The target is UDP-glucose:(Glucosyl) LPS alpha1,3-glucosyltransferase WaaO from Enterobacteriaceae, possibly just one domain of it: MSAHYFNPQEMINKTIIFDERPAASVASSFHVSYGIDKNFLFGCGVSITSVLLHNNDVSFVFHVFIDAIPEADIQRLAQLAKSYRTCIQIHLVNCERLKALRRPKIGLLPCISVL

The starting binder is a nanobody (VHH), numbered sequentially along its chain: QVQLQESGGGLVAAGGSLRLSCAASGNIDHIPRMGWYRQAPGKERELVASITSGGTTNYADSVKGRFTISRDNAKNTVYLAMASLKPEDTAVYYCAAIILNIGPDDPNVKTLYRYWGQGTQVTVSS

Folding the sequences together gives this model.
Amino acid sequence: MSAHYFNPQEMINKTIIFDERPAASVASSFHVSYGIDKNFLFGCGVSITSVLLHNNDVSFVFHVFIDAIPEADIQRLAQLAKSYRTCIQIHLVNCERLKALRRPKIGLLPCISVL
Amino acid sequence: QVQLQESGGGLVAAGGSLRLSCAASGNIDHIPRMGWYRQAPGKERELVASITSGGTTNYADSVKGRFTISRDNAKNTVYLAMASLKPEDTAVYYCAAIILNIGPDDPNVKTLYRYWGQGTQVTVSS
């Protein structure tokens, strides 16, 4: 049996991409991942901002894995991407599919490292 | 809204062949990947085969050499040719597609969304 339940493409229902990077930076970006629920969105935003402020010469793609995200928080992440000329991808994951493949609880999303 | 319409399932004797088809329609800018999954009773859904818009394929080990995935990008259609079928291939087969849409108000915004078909039964008798 393949490692099906650890494949991020199998767990993701929808991805929203805010890509504000300069075109020259795209090929050399470092990838950073967060697996959170809605209660940690503020902390996630602070962490992204801190990474950007301390690494202003580095290009990043930030991956946020979450089961549901309020529209206001989507807009805040969009504005963060514009303000810092970075890429933020929001991956909406289905915890019911995780239960069918493996048994994480809704609200306790695994942190999935993506390249 | 996007719909995936499957066809081609049925009952077949062991050693036989079937060809599944799945056509995508609706609000589609691009389809980076299409594929087939299956779920047998009491088992988890598993990937059978996938194919990118550029033609790169991936197969589960259990079907390599027996199944062939292909797609027609002009028709937004994916096919699964199944040969040398075994009773253990019995399952509901689901079409899946990743749909890329570009935001109507901002081209820097893109959405990838996974859609599933309703499933088609394949039964292989011994």
């Amino acid at each position: 049996m393949s490692a099906h339940y650890f494949n991020p493409q199998e767990m993701i229902n929808k991805t929203i991409i805010f890509d504000e990077r300069p075109a020259a930076s795209v090929a050399s970006s470092f990838h950073v991942s967060y697996g959170i629920d809605k209660n940690f969105l503020f902390g996630c935003g602070v962490s992204i901002t801190s990474v950007l402020l301390h690494n202003n010469d580095v290009s990043f793609v930030f991956h946020v894995f979450i089961d549901a995200i309020p529209e206001a928080d989507i807009q805040r992440l969009a504005q963060l991407a514009k303000s810092y000329r970075t890429c933020i991808q929001i991956h909406l994951v289905n915890c019911e599919r995780l239960k069918a493949l493996r048994r994480p609880k809704i609200g306790l999303l695994p942190c999935i490292s993506v390249l | 809204q996007v719909q995936l319409q499957e066809s081609g399932g049925g009952l077949v004797a062991a050693g036989g062949s079937l060809r599944l088809s799945c056509a995508a329609s609706g609000n589609i800018d691009h389809i980076p990947r299409m594929g087939w999954y299956r779920q047998a009773p009491g088992k988890e859904r598993e990937l059978v085969a996938s194919i990118t818009s550029g033609g790169t394929t991936n197969y589960a080990d259990s079907v390599k050499g027996r199944f062939t995935i292909s797609r027609d990008n002009a028709k937004n259609t994916v096919y699964l040719a199944m040969a040398s079928l075994k009773p253990e291939d019995t399952a509901v087969y689901y079409c899946a597609a990743i749909i890329l849409n570009i935001g109507p108000d901002d081209p820097n915004v893109k959405t990838l969304y996974r859609y599933w078909g309703q499933g088609t039964q394949v039964t292989v008798s011994s």

The site centers on a target strand running from N13 to D19, with loop residues I12 and E20 at its ends and helix residues Q9, E10 and K82 nearby. The nanobody lays its CDR3 loop alongside this strand, pairing backbone with backbone as in a beta sheet. Every structure and binding effect described here is computed, not measured. Each mutant is made from the running best, initially the starting design, and compared with it.

For the D106G mutant, predicted affinity falls sharply. The binder's D106, in CDR3, forms a salt bridge with the target's K82 while sitting near the like-charged E20. Glycine removes both the attraction and the repulsion, and no reliable pose remains. The salt bridge may be worth more than the repulsion costs, though glycine could also loosen the loop.

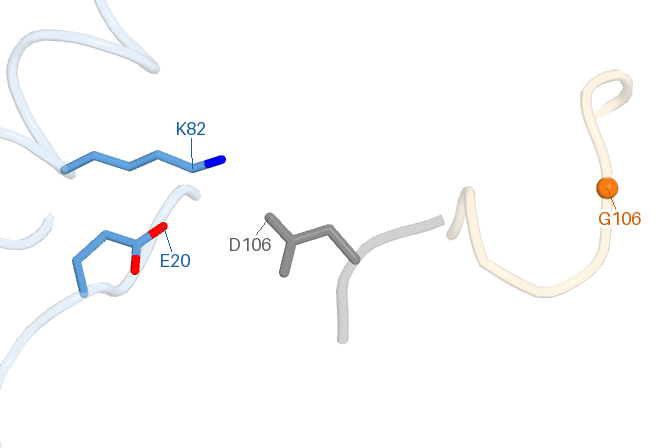
D106G laid onto the earlier pose near target E20 and K82, with the old side chain gray, the new one orange and target residues blue. Only one of the repeated predictions is pictured each time, with dashes for its possible hydrogen bonds; only those that persist from model to model count as bonds in the text.

Binding-wise, D106I is predicted to be severely impaired. Isoleucine is much less flexible than glycine, yet the complex again has no dependable arrangement. Both replacements remove the charge that pairs with the target's K82, which points to the acid itself as the useful feature.

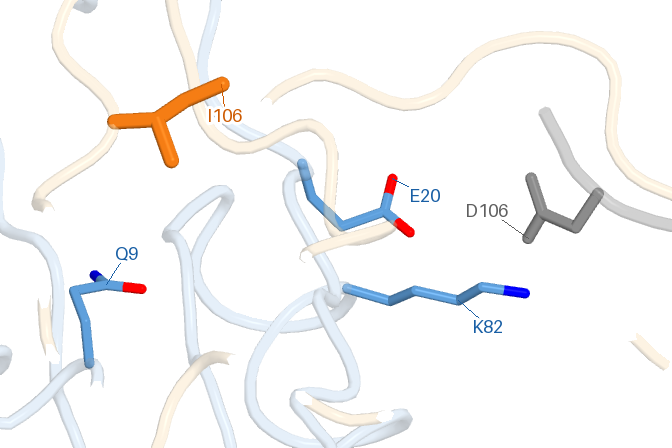
D106I laid onto the earlier pose, with target Q9, E20 and K82.

The computed effect of V109I is unfavorable for binding. The binder's V109 rests against the target's F18, a hydrophobic pairing within the CDR3 contact. Isoleucine keeps that character and adds just one carbon, but the mutant's placement becomes uncertain. The fit may leave little spare room.

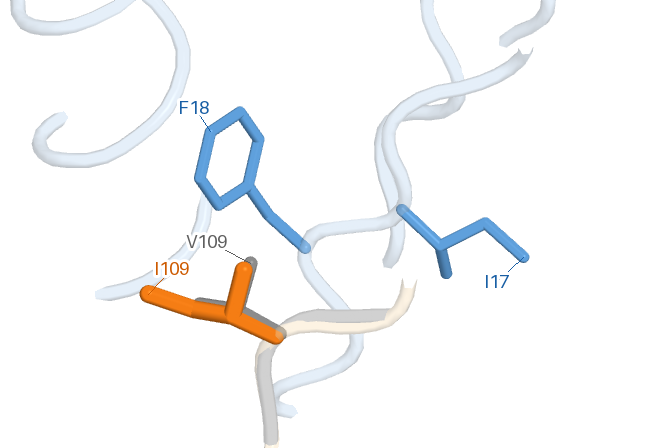
V109I beside target I17 and F18.

With D106R and R114Q together, the modelled interface binds far worse. Arginine at 106 puts a positive charge where the target's K82 had a negative partner. At the other end of the CDR3 contact, the binder's R114 had hydrogen-bonded to the backbones of target Q9 and N13. No trustworthy pose survives, and since losing D106 has been costly on its own, this says little about Q114.

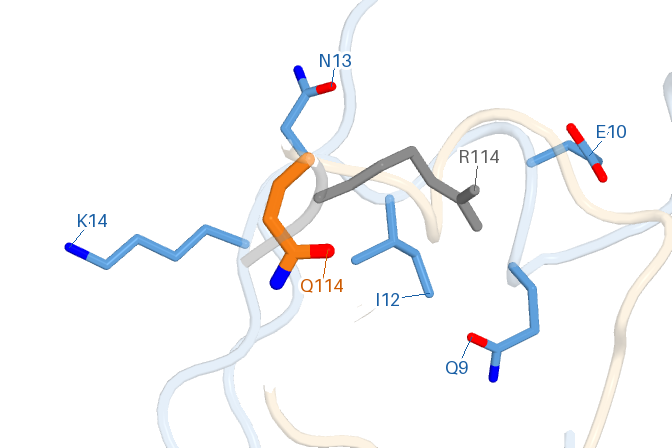
R114Q laid onto the earlier pose, with target Q9, E10, I12, N13 and K14.

What D106Q and L112V do to predicted binding is weaken it greatly. Glutamine is polar but cannot form a salt bridge with the target's K82. The binder's L112 shares a backbone hydrogen bond with target T15 and nestles against T15 and I17, which the shorter valine may struggle to reach. The binding mode is now unresolved, and valine's share of the damage is unknown.

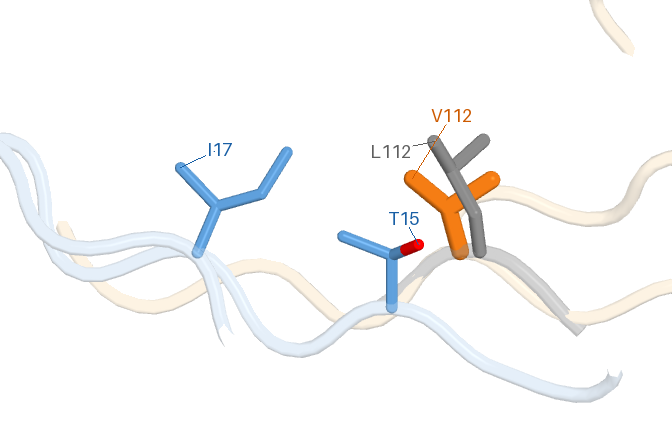
L112V with target T15 and I17.

For R33N with K110M, the computation gives much weaker binding. The binder's R33, in CDR1, has no lasting contact with the target, while K110 in CDR3 pairs with the backbone of target I17 and lies against that residue. Methionine keeps a long, flexible chain but drops the charge. The mutant has no convincing pose, and either replacement could be responsible.

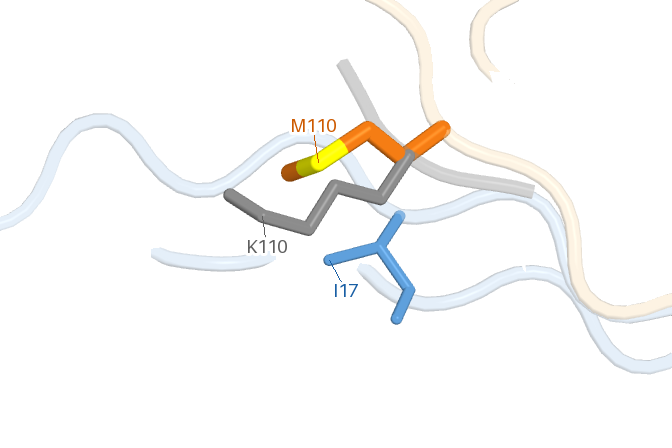
K110M laid onto the earlier pose, next to target I17.

For the T111L and L112Y mutant, expected affinity drops steeply. Originally, the binder's T111 leans on the target's K14, and L112 covers target T15 and I17. Both new side chains are larger, and the nanobody no longer settles into a clear position. Crowding in the middle of the paired strands is plausible, although the two effects cannot be separated.

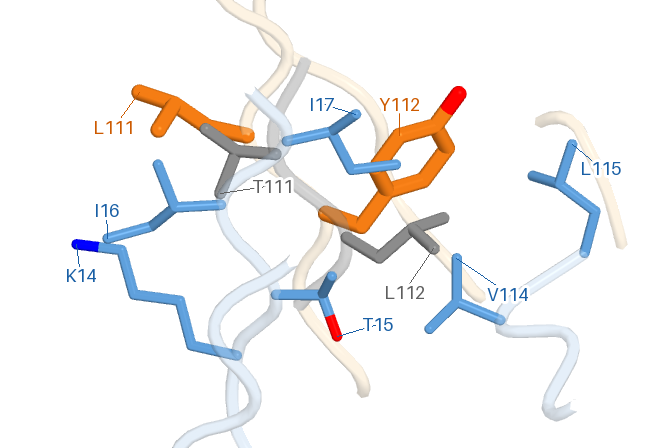
T111L and L112Y with target K14, T15, I16, I17, V114 and L115.

In the prediction, T111N leaves binding badly impaired. Threonine branches close to the backbone, which favors an extended strand, and offers a methyl group for packing against the target's K14. Asparagine is similar in size but has neither feature. That may be why no credible pose emerges.

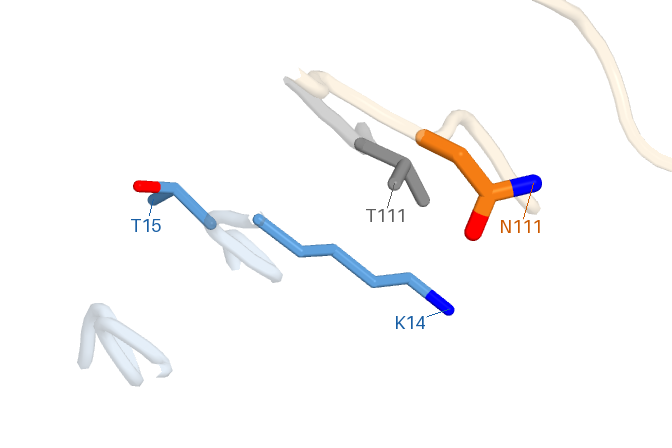
T111N laid onto the earlier pose, with target K14 and T15.

L112F has an unfavorable effect on modelled binding. A flat, rigid ring replaces the leucine that fitted over target T15 and I17, and the docking becomes doubtful. Phenylalanine is still hydrophobic, so the problem is more likely size or shape, a reading consistent with the mutant that carried L112Y.

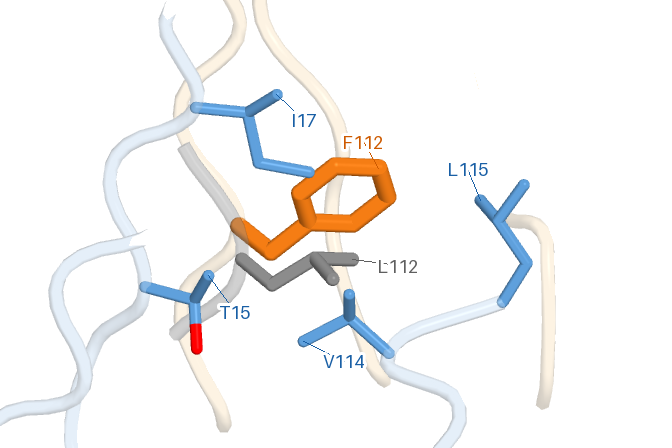
L112F with target T15, I17, V114 and L115.

With Y113E, the interface is predicted to bind better. The binder's Y113, in CDR3, lay against target N13 and K14, and glutamate keeps only the K14 contact. It also brings a negative charge next to that lysine, which probably outweighs the lost packing, although no salt bridge is evident in this mutant. Y113E becomes the running best.

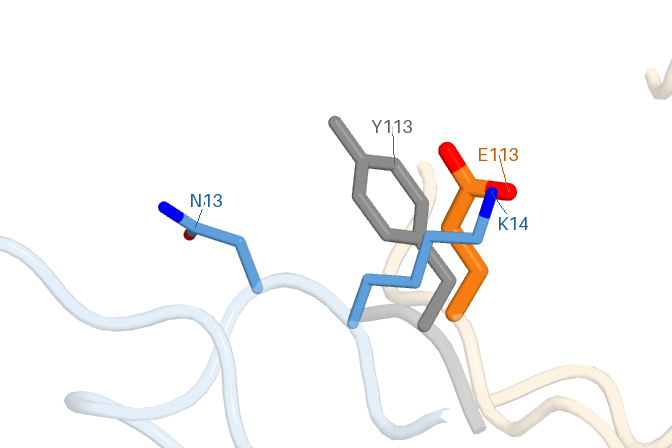
Y113E with target N13 and K14.

I98S and E113R together weaken computed binding drastically. The binder's I98, early in CDR3, makes no consistent target contact, though it might support the loop. Arginine at 113 reverses the charge beside the target's K14, and the pose can no longer be trusted. Repulsion would fit the gain from glutamate, but serine may contribute too.

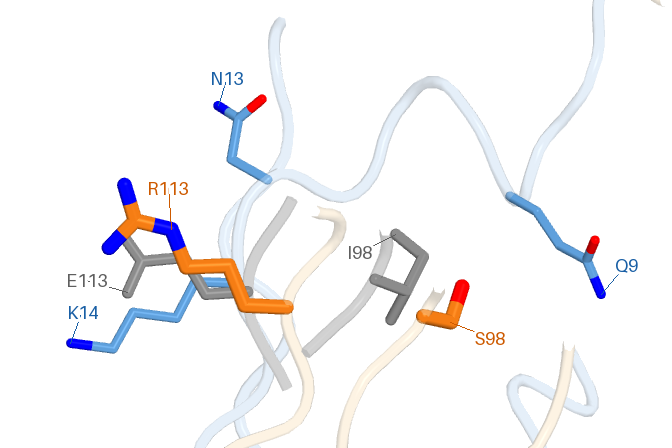
E113R and I98S, with target Q9, N13 and K14.

T111N, now in the design carrying E113, is computed to give far weaker binding. Here the binder's T111 touches the target's I16 as well as K14, so part of its environment is distinctly hydrophobic. A polar amide seems poorly suited to that spot, and again there is no well-defined complex.

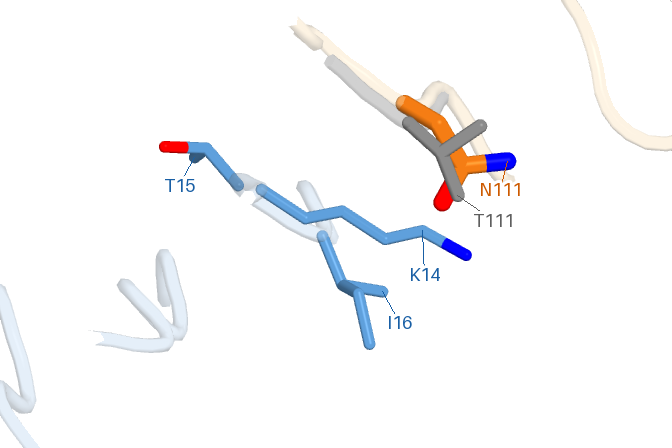
T111N with target K14, T15 and I16.

For the T57I and K110R mutant, predicted affinity rises. The binder's position 57, in CDR2, has no persistent target contact with either side chain. Arginine at 110 keeps lysine's positive charge, its backbone hydrogen bond with target I17 and its packing there. The contacts do not explain the gain, and neither replacement can be credited alone. Both join E113 in the running best.

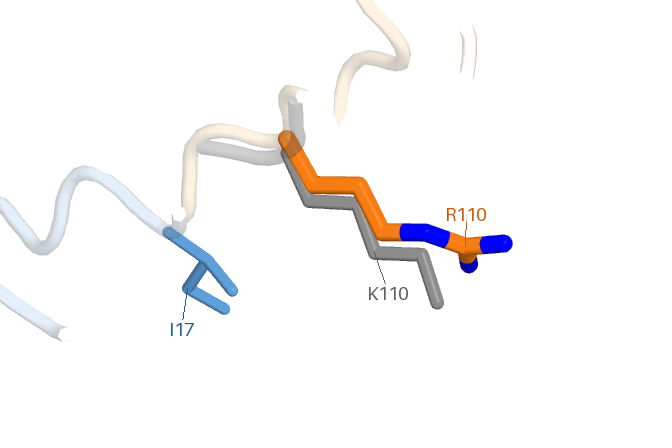
K110R next to target I17.

Binding-wise, R110Y is expected to be heavily impaired. Tyrosine preserves both the backbone bond and the packing with the target's I17. Elsewhere, the binder's L112 picks up contact with I17, while its framework residue Y37 loses touch with target E10. These small changes hardly account for so large a drop. The missing positive charge may matter, with the target's acidic D19 nearby, and that would also fit the mutant containing K110M.

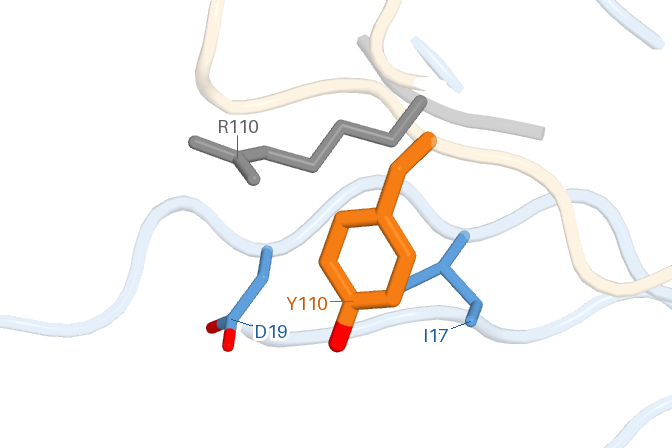
R110Y with target I17 and D19.

The predicted effect of T111N, this time alongside I57, R110 and E113, is strongly unfavorable. Threonine again sits against target K14 and I16, and asparagine again leaves the pose undetermined. The same result in three backgrounds suggests a local requirement that gains elsewhere do not offset.

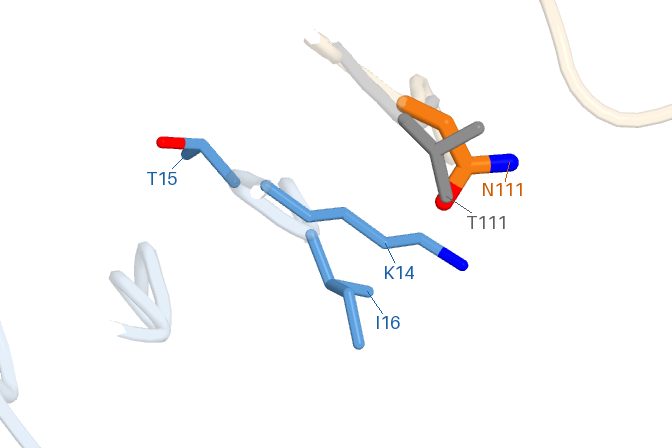
T111N in the updated design, with target K14, T15 and I16.

With R114N, the modelled interface binds about the same. Asparagine retains arginine's hydrogen bonds to the backbones of target Q9 and N13, adds a further one to Q9, and sits snugly against both residues. The pose shifts, and the binder's Y37 meets target Q9. The extra contacts bring no clear benefit, so the running best keeps R114, but its positive charge appears dispensable.

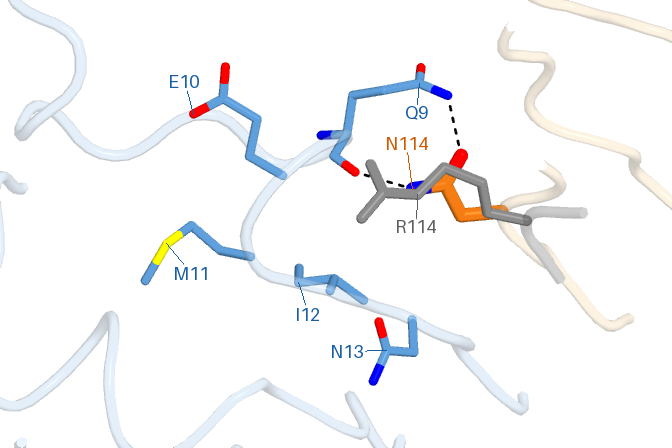
R114N with target Q9, E10, M11, I12 and N13.

What P32E and G103D do to predicted binding is strengthen it. The binder's position 32 is in CDR1 and 103 is in CDR3, and neither holds a stable contact with the target before or after. Replacing proline and glycine with acids could alter loop shape or overall electrostatics, but the contacts offer no explanation, and the individual contributions are unknown. Both are carried forward.

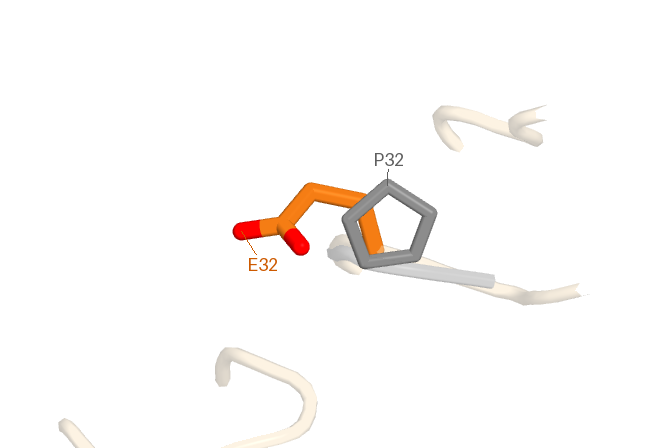
P32E, with no target residue close enough to be drawn.

The overall best design combines P32E, T57I, G103D, K110R and Y113E. It is predicted to bind far better than the start, with a confidently modelled interface in which the binder's E113 now forms a salt bridge with the target's K14.

Its sequence is: QVQLQESGGGLVAAGGSLRLSCAASGNIDHIERMGWYRQAPGKERELVASITSGGTINYADSVKGRFTISRDNAKNTVYLAMASLKPEDTAVYYCAAIILNIDPDDPNVRTLERYWGQGTQVTVSS

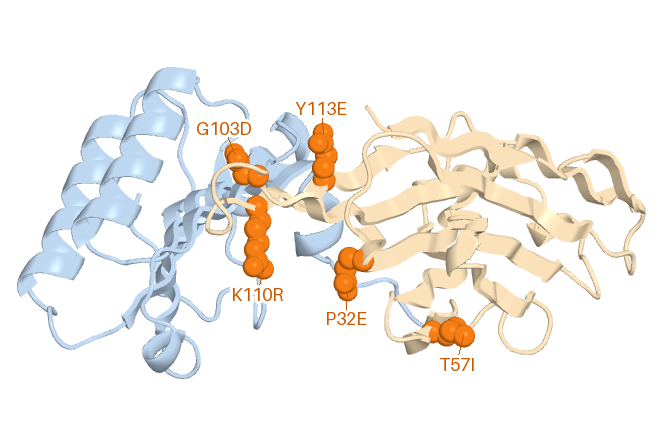
The whole final complex, with the target pale blue, the binder pale orange and side chains that differ from the start as orange spheres.

For this target, the predictions favor a CDR3 that runs along the N13 to D19 strand. Binder residues N108, R110, L112 and R114 pair with the backbones of target D19, I17, T15 and N13, respectively. N108 also hydrogen-bonds to target E20, though it was never varied. Acidic side chains near either end meet the target's lysines: D106 faces K82, and E113 faces K14, the only gain traced to a single replacement.

Between those acids, the predictions favor compact packing, with valine at 109 against target F18, threonine at 111 against target K14 and I16, and leucine at 112. A long, positively charged side chain seems to suit 110, while 114 accepts arginine or asparagine. The acids at 32 and 103 and the isoleucine at 57 are worth keeping, although their individual roles are unclear.

The changes to avoid, on these predictions, are removing the acid at 106, enlarging 109 to isoleucine, placing asparagine at 111, introducing an aromatic ring at 110 or 112, and probably putting a positive charge at 113.